# Fitting a nanobody to a plant lipid-transfer protein

How do you grip a surface where greasy side chains, very small ones and polar groups sit side by side? That is the problem posed by this mostly helical site on a non-specific lipid-transfer protein from the nightshade family, Solanaceae. A binder has to cover the nonpolar parts without leaving the polar ones stripped of water and short of partners.

Measured binding data play no part here: every structure and outcome is computed.

The target sequence: MAKILIALFALSLILGQTNADIQCSDVISKVSSCEGYLLGKVAAPSPNCCFGLQDLAKVADDSQPDRQTICQCFKAAMQTFPVDFQKAKQLPQICHFKSTIPIEPNVDCSK

The starting nanobody: QVQLQESGGGLVQPGGSLRLSCAASGSISSMVYMGWYRQPPGKQREWVATIFSDGSTRYADSVKGRFAISRDNAKNTVYLQMNDLKPEDTAVYYCNALKGTALSWGQGTQVTVSS

The two are predicted to dock like this:
């Protein structure tokens, strides 16, 4: 029973790495409290903003398809909203996570 | 890829109102967000308003209090009600939509605010 469940779980992880599980609505929800900081209305990100980014960084580290989806969602958001790119680039340092996605409008999300 | 078609633009005097429509080729209930962008003459495109899948809305400071974004899922249409229009609101207005990870744009509708 347990060995079968572990094997099925391991197989789903291998197969799941070709398809993203995260959706852009999840990404937007996790970073919604970053809005004031990214739009230049407040000087520092809220704790909830940092928690959301840390969760996304972990998801991106654990799955390349999820990383690609998160990257594409960020790219779309940067093309839609007036994000302050210089403030966005400071978030990994401020919120204590490793950036896995370049903050730029021309990012290639396939890498 | 979602097709988007804007309508409702025109010539209006300062202080007037217009309602823009953006009809989508498919269901809008599954969109991550839809919204409006504008490009004033000789300027870069700028964000105007967005409505998210949960119904929440966001506005640029320059239009807050004067513009209202809404949607009708049954008609697959997003609206921008523009009140108290000013000459600086003159622009081509574009609809956009994010479905999954694919961002789509409409072709635009002209709004001109002039006395």
């Amino acid at each position: 029973m347990a060995k079968i469940l572990i094997a099925l779980f391991a197989l789903s992880l291998i197969l799941g790495q070709t398809n993203a599980d995260i959706q852009c609505s999840d990404v937007i929800s996790k970073v919604s409290s970053c809005e004031g900081y990214l739009l230049g209305k407040v000087a520092a990100p809220s704790p909830n903003c940092c928690f959301g980014l840390q969760d996304l960084a972990k998801v991106a580290d654990d799955s390349q398809p999820d990383r690609q989806t998160i990257c594409q969602c960020f790219k779309a958001a940067m093309q839609t909203f007036p994000v302050d790119f210089q403030k966005a680039k400071q978030l990994p340092q401020i919120c204590h996570f490793k950036s896995t996605i370049p903050i730029e409008p021309n990012v290639d999300c396939s890498k | 890829q979602v097709q988007l078609q804007e309508s409702g633009g025109g010539l209006v005097q300062p202080g007037g109102s217009l309602r823009l429509s953006c009809a989508a080729s498919g269901s809008i209930s599954s969109m991550v967000y839809m919204g409006w962008y504008r490009q004033p003459p000789g300027k870069q495109r700028e964000w105007v308003a967005t409505i998210f899948s949960d119904g929440s809305t966001r506005y640029a400071d320059s239009v807050k209090g004067r513009f209202a974004i809404s949607r009708d899922n049954a008609k697959n249409t997003v609206y921008l009600q523009m009140n108290d229009l000013k000459p600086e609101d003159t622009a081509v207005y574009y609809c956009n939509a994010l479905k999954g990870t694919a961002l789509s744009w409409g072709q635009g509708t002209q709004v001109t605010v002039s006395s």

Residues are numbered sequentially along each chain, not by an antibody scheme. Each trial makes substitutions in the template, the best design so far, and is compared with it.

Trial 1. Binder V32, in CDR1, rests against target C24. How does V32I change predicted affinity? Result: it probably lowers it sharply, and the template stays. The variant has no reliable modelled pose, so its contacts are unknown. Isoleucine adds just one carbon, which suggests there is little room to spare here.

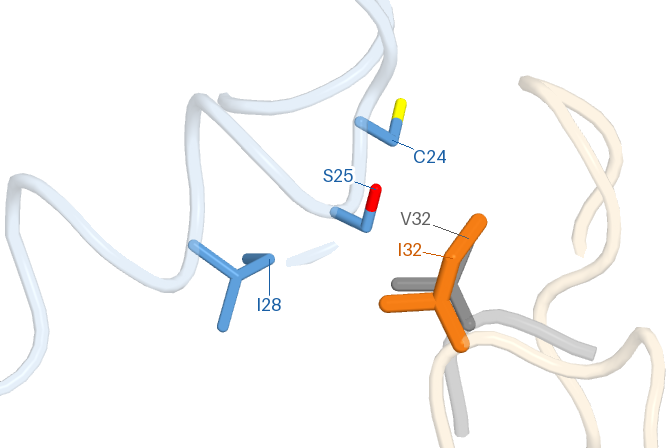
V32I near target C24, S25 and I28, with the old side chain gray, the new one orange and target residues blue, as in all the close-ups. In every panel, a dashed line is a polar contact in that particular model; the text follows the consensus of the predictions, so the two can differ.

Trial 2. Binder L98, in CDR3, lies against target C24 and A76. If I introduce L98E, does predicted binding go down? Result: yes, it drops steeply. No convincing complex emerges. A carboxylate is costly to pull out of water, and these nonpolar neighbours would probably offer little in return.

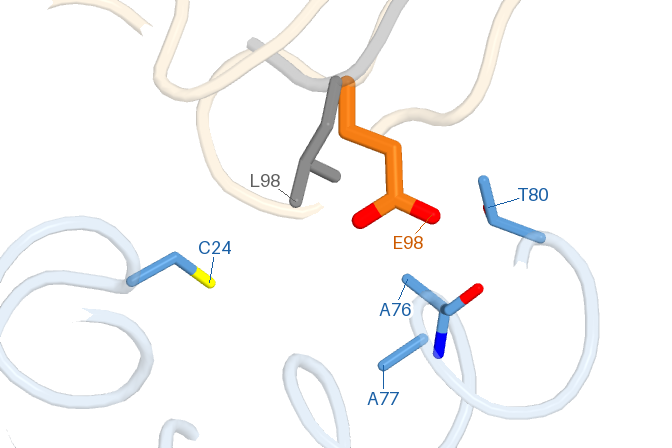
L98E overlaid on the template's pose, with target C24, A76, A77 and T80.

Trial 3. Binder T101, also in CDR3, touches target C24 and Q72 and hydrogen-bonds to Q72. Imagine a version differing only by T101E: how would its affinity compare? Result: it is predicted to be much lower. The binding position becomes uncertain. Glutamate can accept hydrogen bonds, but it may be too long for the space threonine occupies.

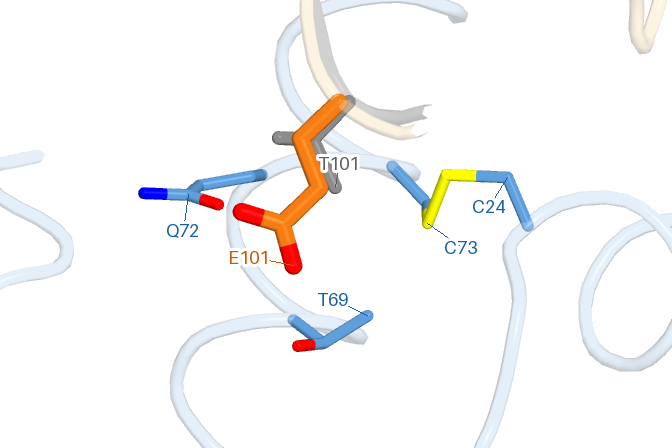
T101E overlaid on the template's pose, with target C24, T69, Q72 and C73.

Trial 4. Binder Y33, in CDR1, lies against target T80 and F81 and hydrogen-bonds to T80. Where should Y33I rank against the template in predicted binding? Result: far below it. The modelling settles on no dependable arrangement. A short, branched side chain probably cannot cover the surface that a flat aromatic ring does.

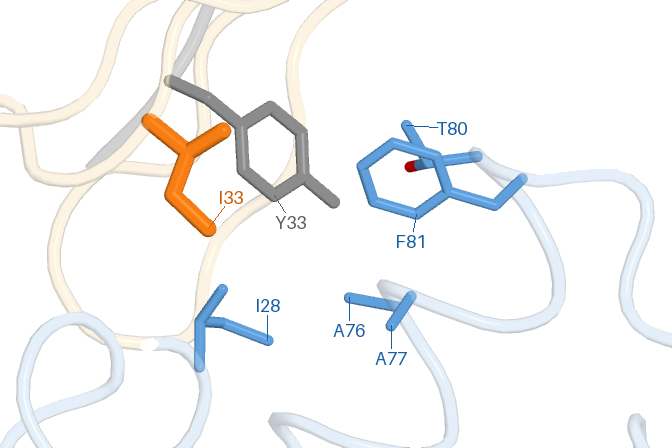
Y33I with target I28, A76, A77, T80 and F81.

Trial 5. Back to binder T101 and its contacts with target C24 and Q72. Is complex formation favoured or disfavoured by T101I? Result: strongly disfavoured, by prediction, with no trustworthy pose. Isoleucine keeps threonine's branching but is larger and lacks the hydroxyl. Taken with T101E, this hints that a small polar residue fits best.

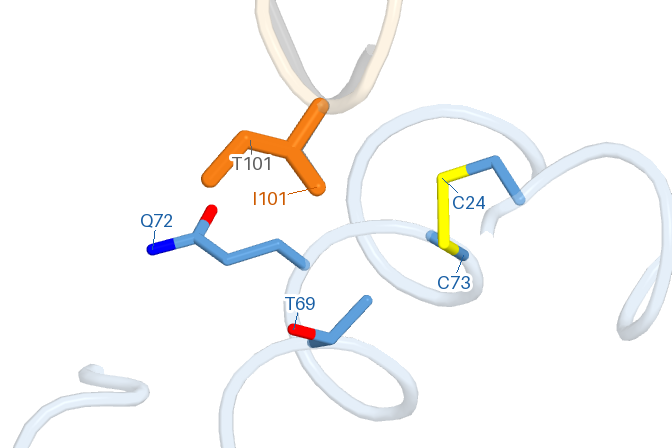
T101I with target C24, T69, Q72 and C73.

Trial 6. Binder L103, in CDR3, touches target A76. What does L103A do to expected affinity? Result: it probably lowers it a great deal. The variant cannot be placed on the target with any certainty. A lone methyl group may simply be too short to reach the target helix.

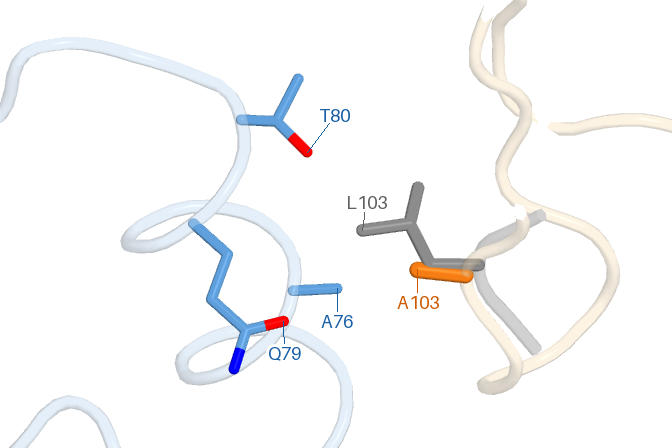
L103A with target A76, Q79 and T80.

Trial 7. Binder L98 sits against target C24 and A76. If I swap in its isomer with L98I, does modelled binding go down? Result: yes, a long way, and the pose is unresolved. Isoleucine is just as greasy but branches closer to the backbone, so shape appears to matter here as well as polarity.

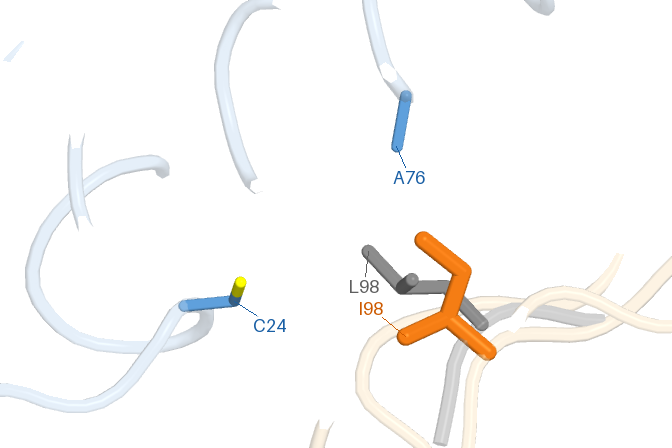
L98I overlaid on the template's pose, with target C24 and A76.

Trial 8. Binder R58, in CDR2, forms a salt bridge with target E35, while L98 touches target C24 and A76, and T101 touches C24 and Q72. How would a version carrying R58T+L98T+T101E compare? Result: its predicted affinity is far lower, and the starting design remains the template. No credible pose is found. T101E does badly by itself, so this trial says little about the other two substitutions.

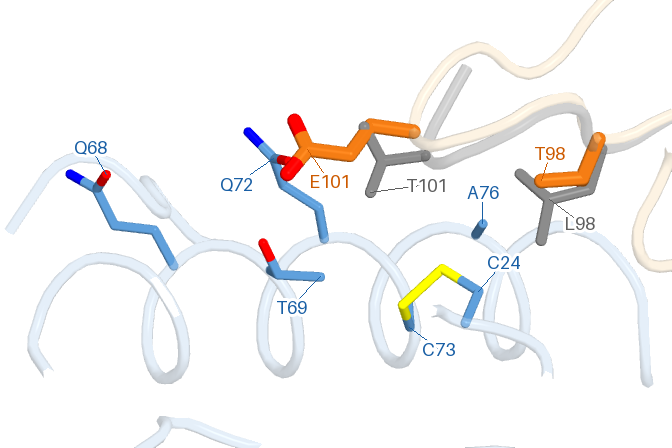
L98T and T101E overlaid on the template's pose, with target C24, Q68, T69, Q72, C73 and A76.

Trial 9. Binder Y33 offers a ring to target T80 and F81 and a hydrogen bond to T80. How should Y33W rank in predicted binding? Result: above the template, which it replaces. W33 gives up the hydrogen bond, keeps its packing against T80 and F81, and reaches target I28, A76 and A77. The small alanines probably leave room for the broad indole, whose extra nonpolar contact seems to outweigh the lost bond.

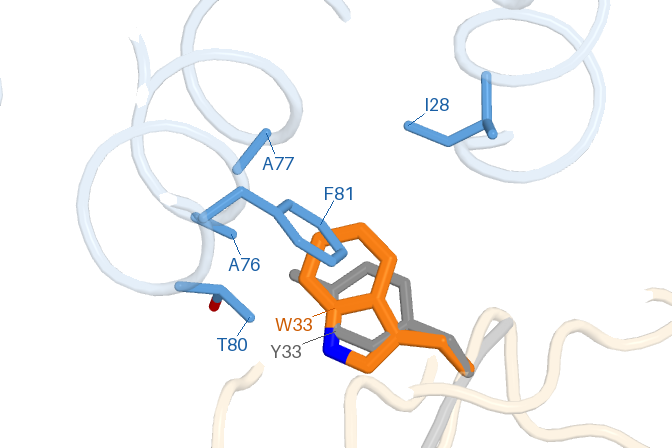
Y33W with target I28, A76, A77, T80 and F81.

Trial 10. In this template, binder L103 only grazes target A76, Q79 and T80. Does L103N favour or disfavour the modelled complex? Result: it favours it, and L103N is carried forward. N103 settles against A76 and hydrogen-bonds to T80. Asparagine keeps a reach that alanine lacks, and its amide may supply the polar partner that T80 no longer finds at binder position 33.

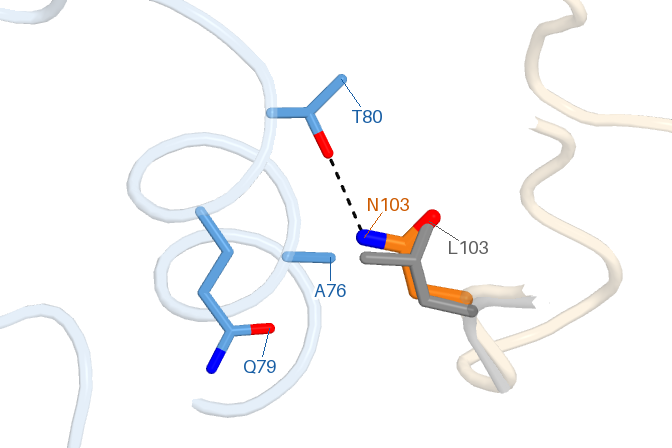
L103N with target A76, Q79 and T80.

Trial 11. Binder M31 in CDR1, T57 in CDR2 and A102 in CDR3 make no lasting contact with the target. How does M31F+T57I+A102E change predicted affinity? Result: it probably raises it, and all three join the template. The new residues make no lasting contact either, so contacts do not explain the gain, and no single substitution can take the credit.

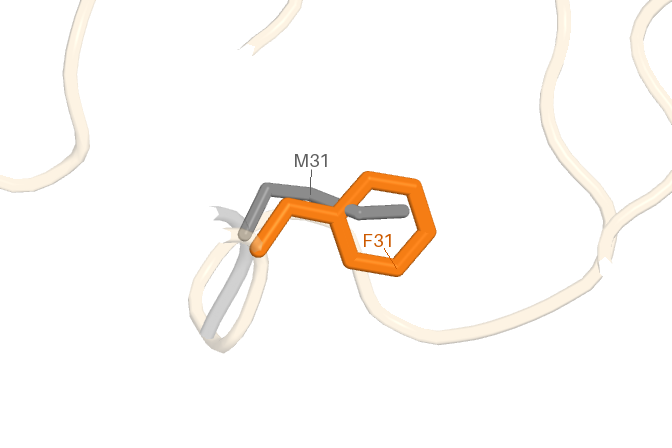
M31F, with no target residue close enough to be drawn.

Trial 12. Binder W33 spans target I28, A76, A77, T80 and F81. If I introduce W33Y in this newer background, does predicted binding go down? Result: yes, substantially, so tryptophan stays. Tyrosine regains its hydrogen bond to T80 and still touches T80 and F81, but loses I28, A76 and A77. Binder V32 picks up target S25 and binder T101 picks up target C24, apparently without making up for the smaller ring.

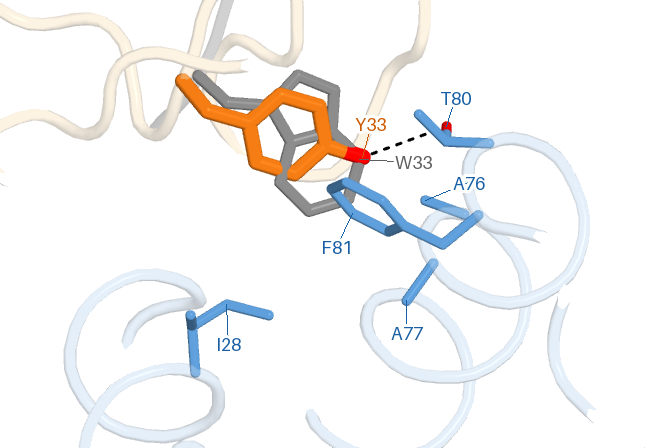
W33Y with target I28, A76, A77, T80 and F81.

Trial 13. Binder F52, in CDR2, nestles against target I28 and F81. Imagine changing nothing but F52Y: how would affinity compare? Result: it is expected to be much lower. Y52 touches the same residues, so the contacts alone do not account for the drop. One possibility is that the added hydroxyl lands in nonpolar surroundings without a partner.

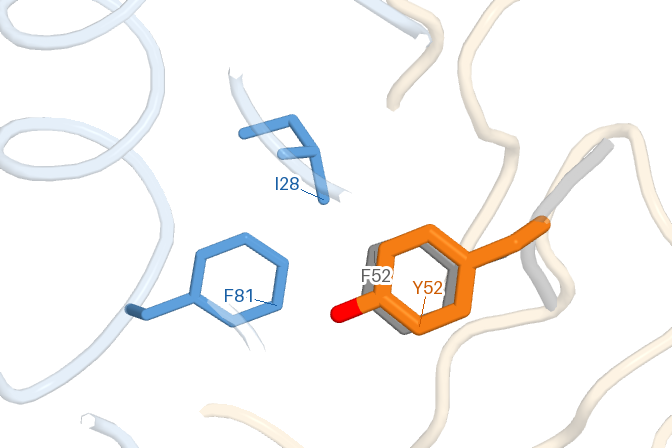
F52Y with target I28 and F81.

Trial 14. Binder V32 touches target C24, R58 pairs with target E35, and N103 contacts target A76 and hydrogen-bonds to T80. Where should V32S+R58N+N103K rank in predicted binding? Result: far below the template. There is no reliable complex to inspect. A nonpolar contact, a salt bridge and a hydrogen bond are all put at risk together, and their effects cannot be separated.

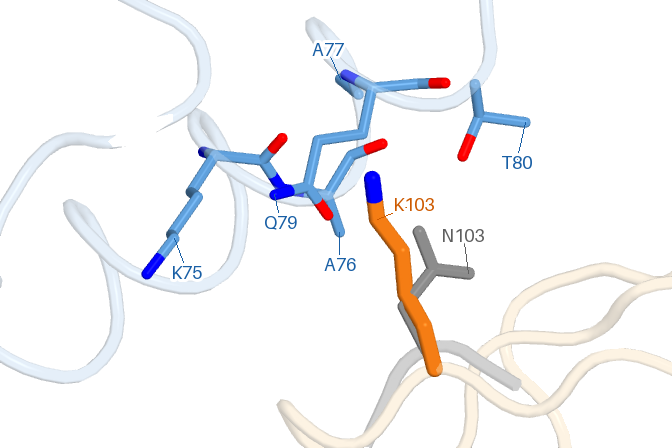
N103K overlaid on the template's pose, with target K75, A76, A77, Q79 and T80.

Trial 15. Binder W33 covers the target patch around A76 and F81, R58 pairs with target E35, and G100 in CDR3 just brushes target C24. Is complex formation favoured by W33F+R58W+G100R? Result: it is predicted to be heavily disfavoured. F33 keeps only T80 and F81. W58 lies against target S32, E35 and F81, with a hydrogen bond to E35 in place of the salt bridge, and R100 still only brushes C24.

Elsewhere, binder V32 gains target I28 and binder W47 gains target L39, while L98 loses C24 and N103 loses A76. The smaller footprint at position 33 echoes W33Y, but any of the substitutions could contribute.

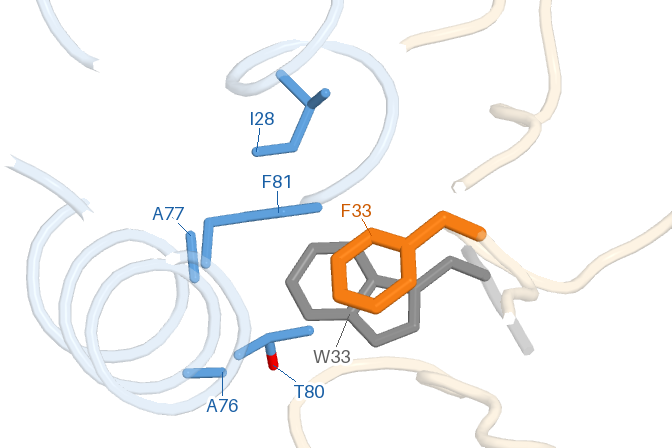
W33F with target I28, A76, A77, T80 and F81.

Trial 16. Binder L98 still lies against target C24 and A76. How does L98V change predicted affinity? Result: it probably cuts it severely, leaving the pose undetermined. Valine is shorter than leucine and, like isoleucine, branches next to the backbone. This supports the inference that leucine's particular reach and shape suit the gap.

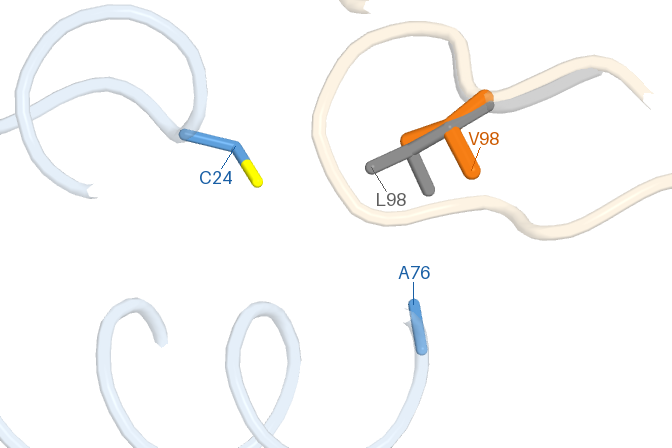
L98V with target C24 and A76.

Trial 17. Binder N96, at the base of CDR3, makes only glancing contact with target T80. If I introduce N96R, does computed binding go down? Result: yes, dramatically, and the template is unchanged. No well-defined complex forms in the model. A long, charged side chain may crowd the interface or disturb the loop.

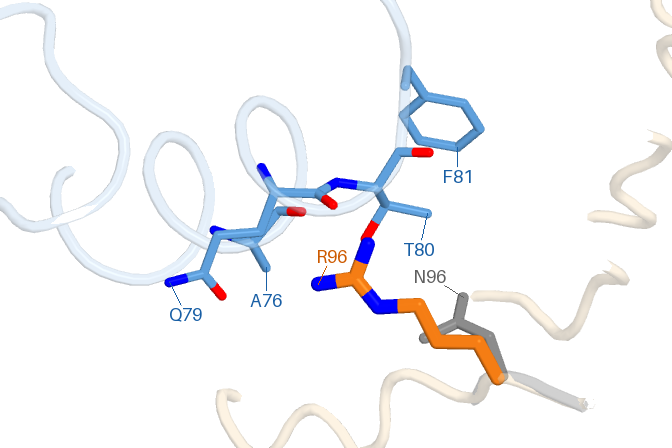
N96R overlaid on the template's pose, with target A76, Q79, T80 and F81.

The best design overall is the template from trial 11, carrying M31F+Y33W+T57I+A102E+L103N. It is predicted to bind far better than the start, and its interface is modelled with confidence.

Its sequence: QVQLQESGGGLVQPGGSLRLSCAASGSISSFVWMGWYRQPPGKQREWVATIFSDGSIRYADSVKGRFAISRDNAKNTVYLQMNDLKPEDTAVYYCNALKGTENSWGQGTQVTVSS

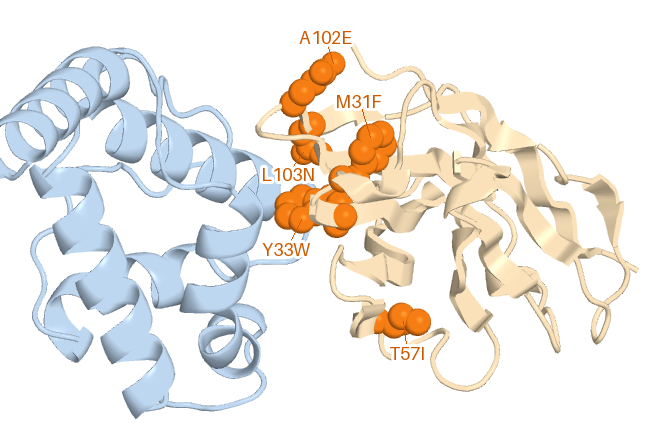
The whole final complex, with the target pale blue, the binder pale orange and side chains that differ from the start as orange spheres.

So what does this target want? The predictions favour broad aromatic cover over target I28, A76, A77, T80 and F81, best supplied here by tryptophan at binder position 33, with phenylalanine at 52 beside I28 and F81. Around target C24, Q72 and A76 they favour a close fit: valine at binder position 32, leucine at 98 and the small, polar threonine at 101. At 103 they favour asparagine, which can hydrogen-bond to target T80.

Other contacts persist without being tested individually. Binder Y37 hydrogen-bonds to the backbone of target Q79 and T80, W47 lies against target F81 and P82, and T50 touches F81. Binder R58 and D61 form salt bridges with target E35 and K41 respectively, although binder K64 also puts a like charge near K41. The trio F31, I57 and E102 is favoured as a set, for reasons the contacts do not reveal.

The predictions argue against a smaller side chain at binder position 33, a hydroxyl on the ring at 52, extra bulk at 32 or 101, alanine at 103, arginine at 96, and charge or branching next to the backbone at 98. Even swaps that look conservative can carry a large predicted cost on this surface.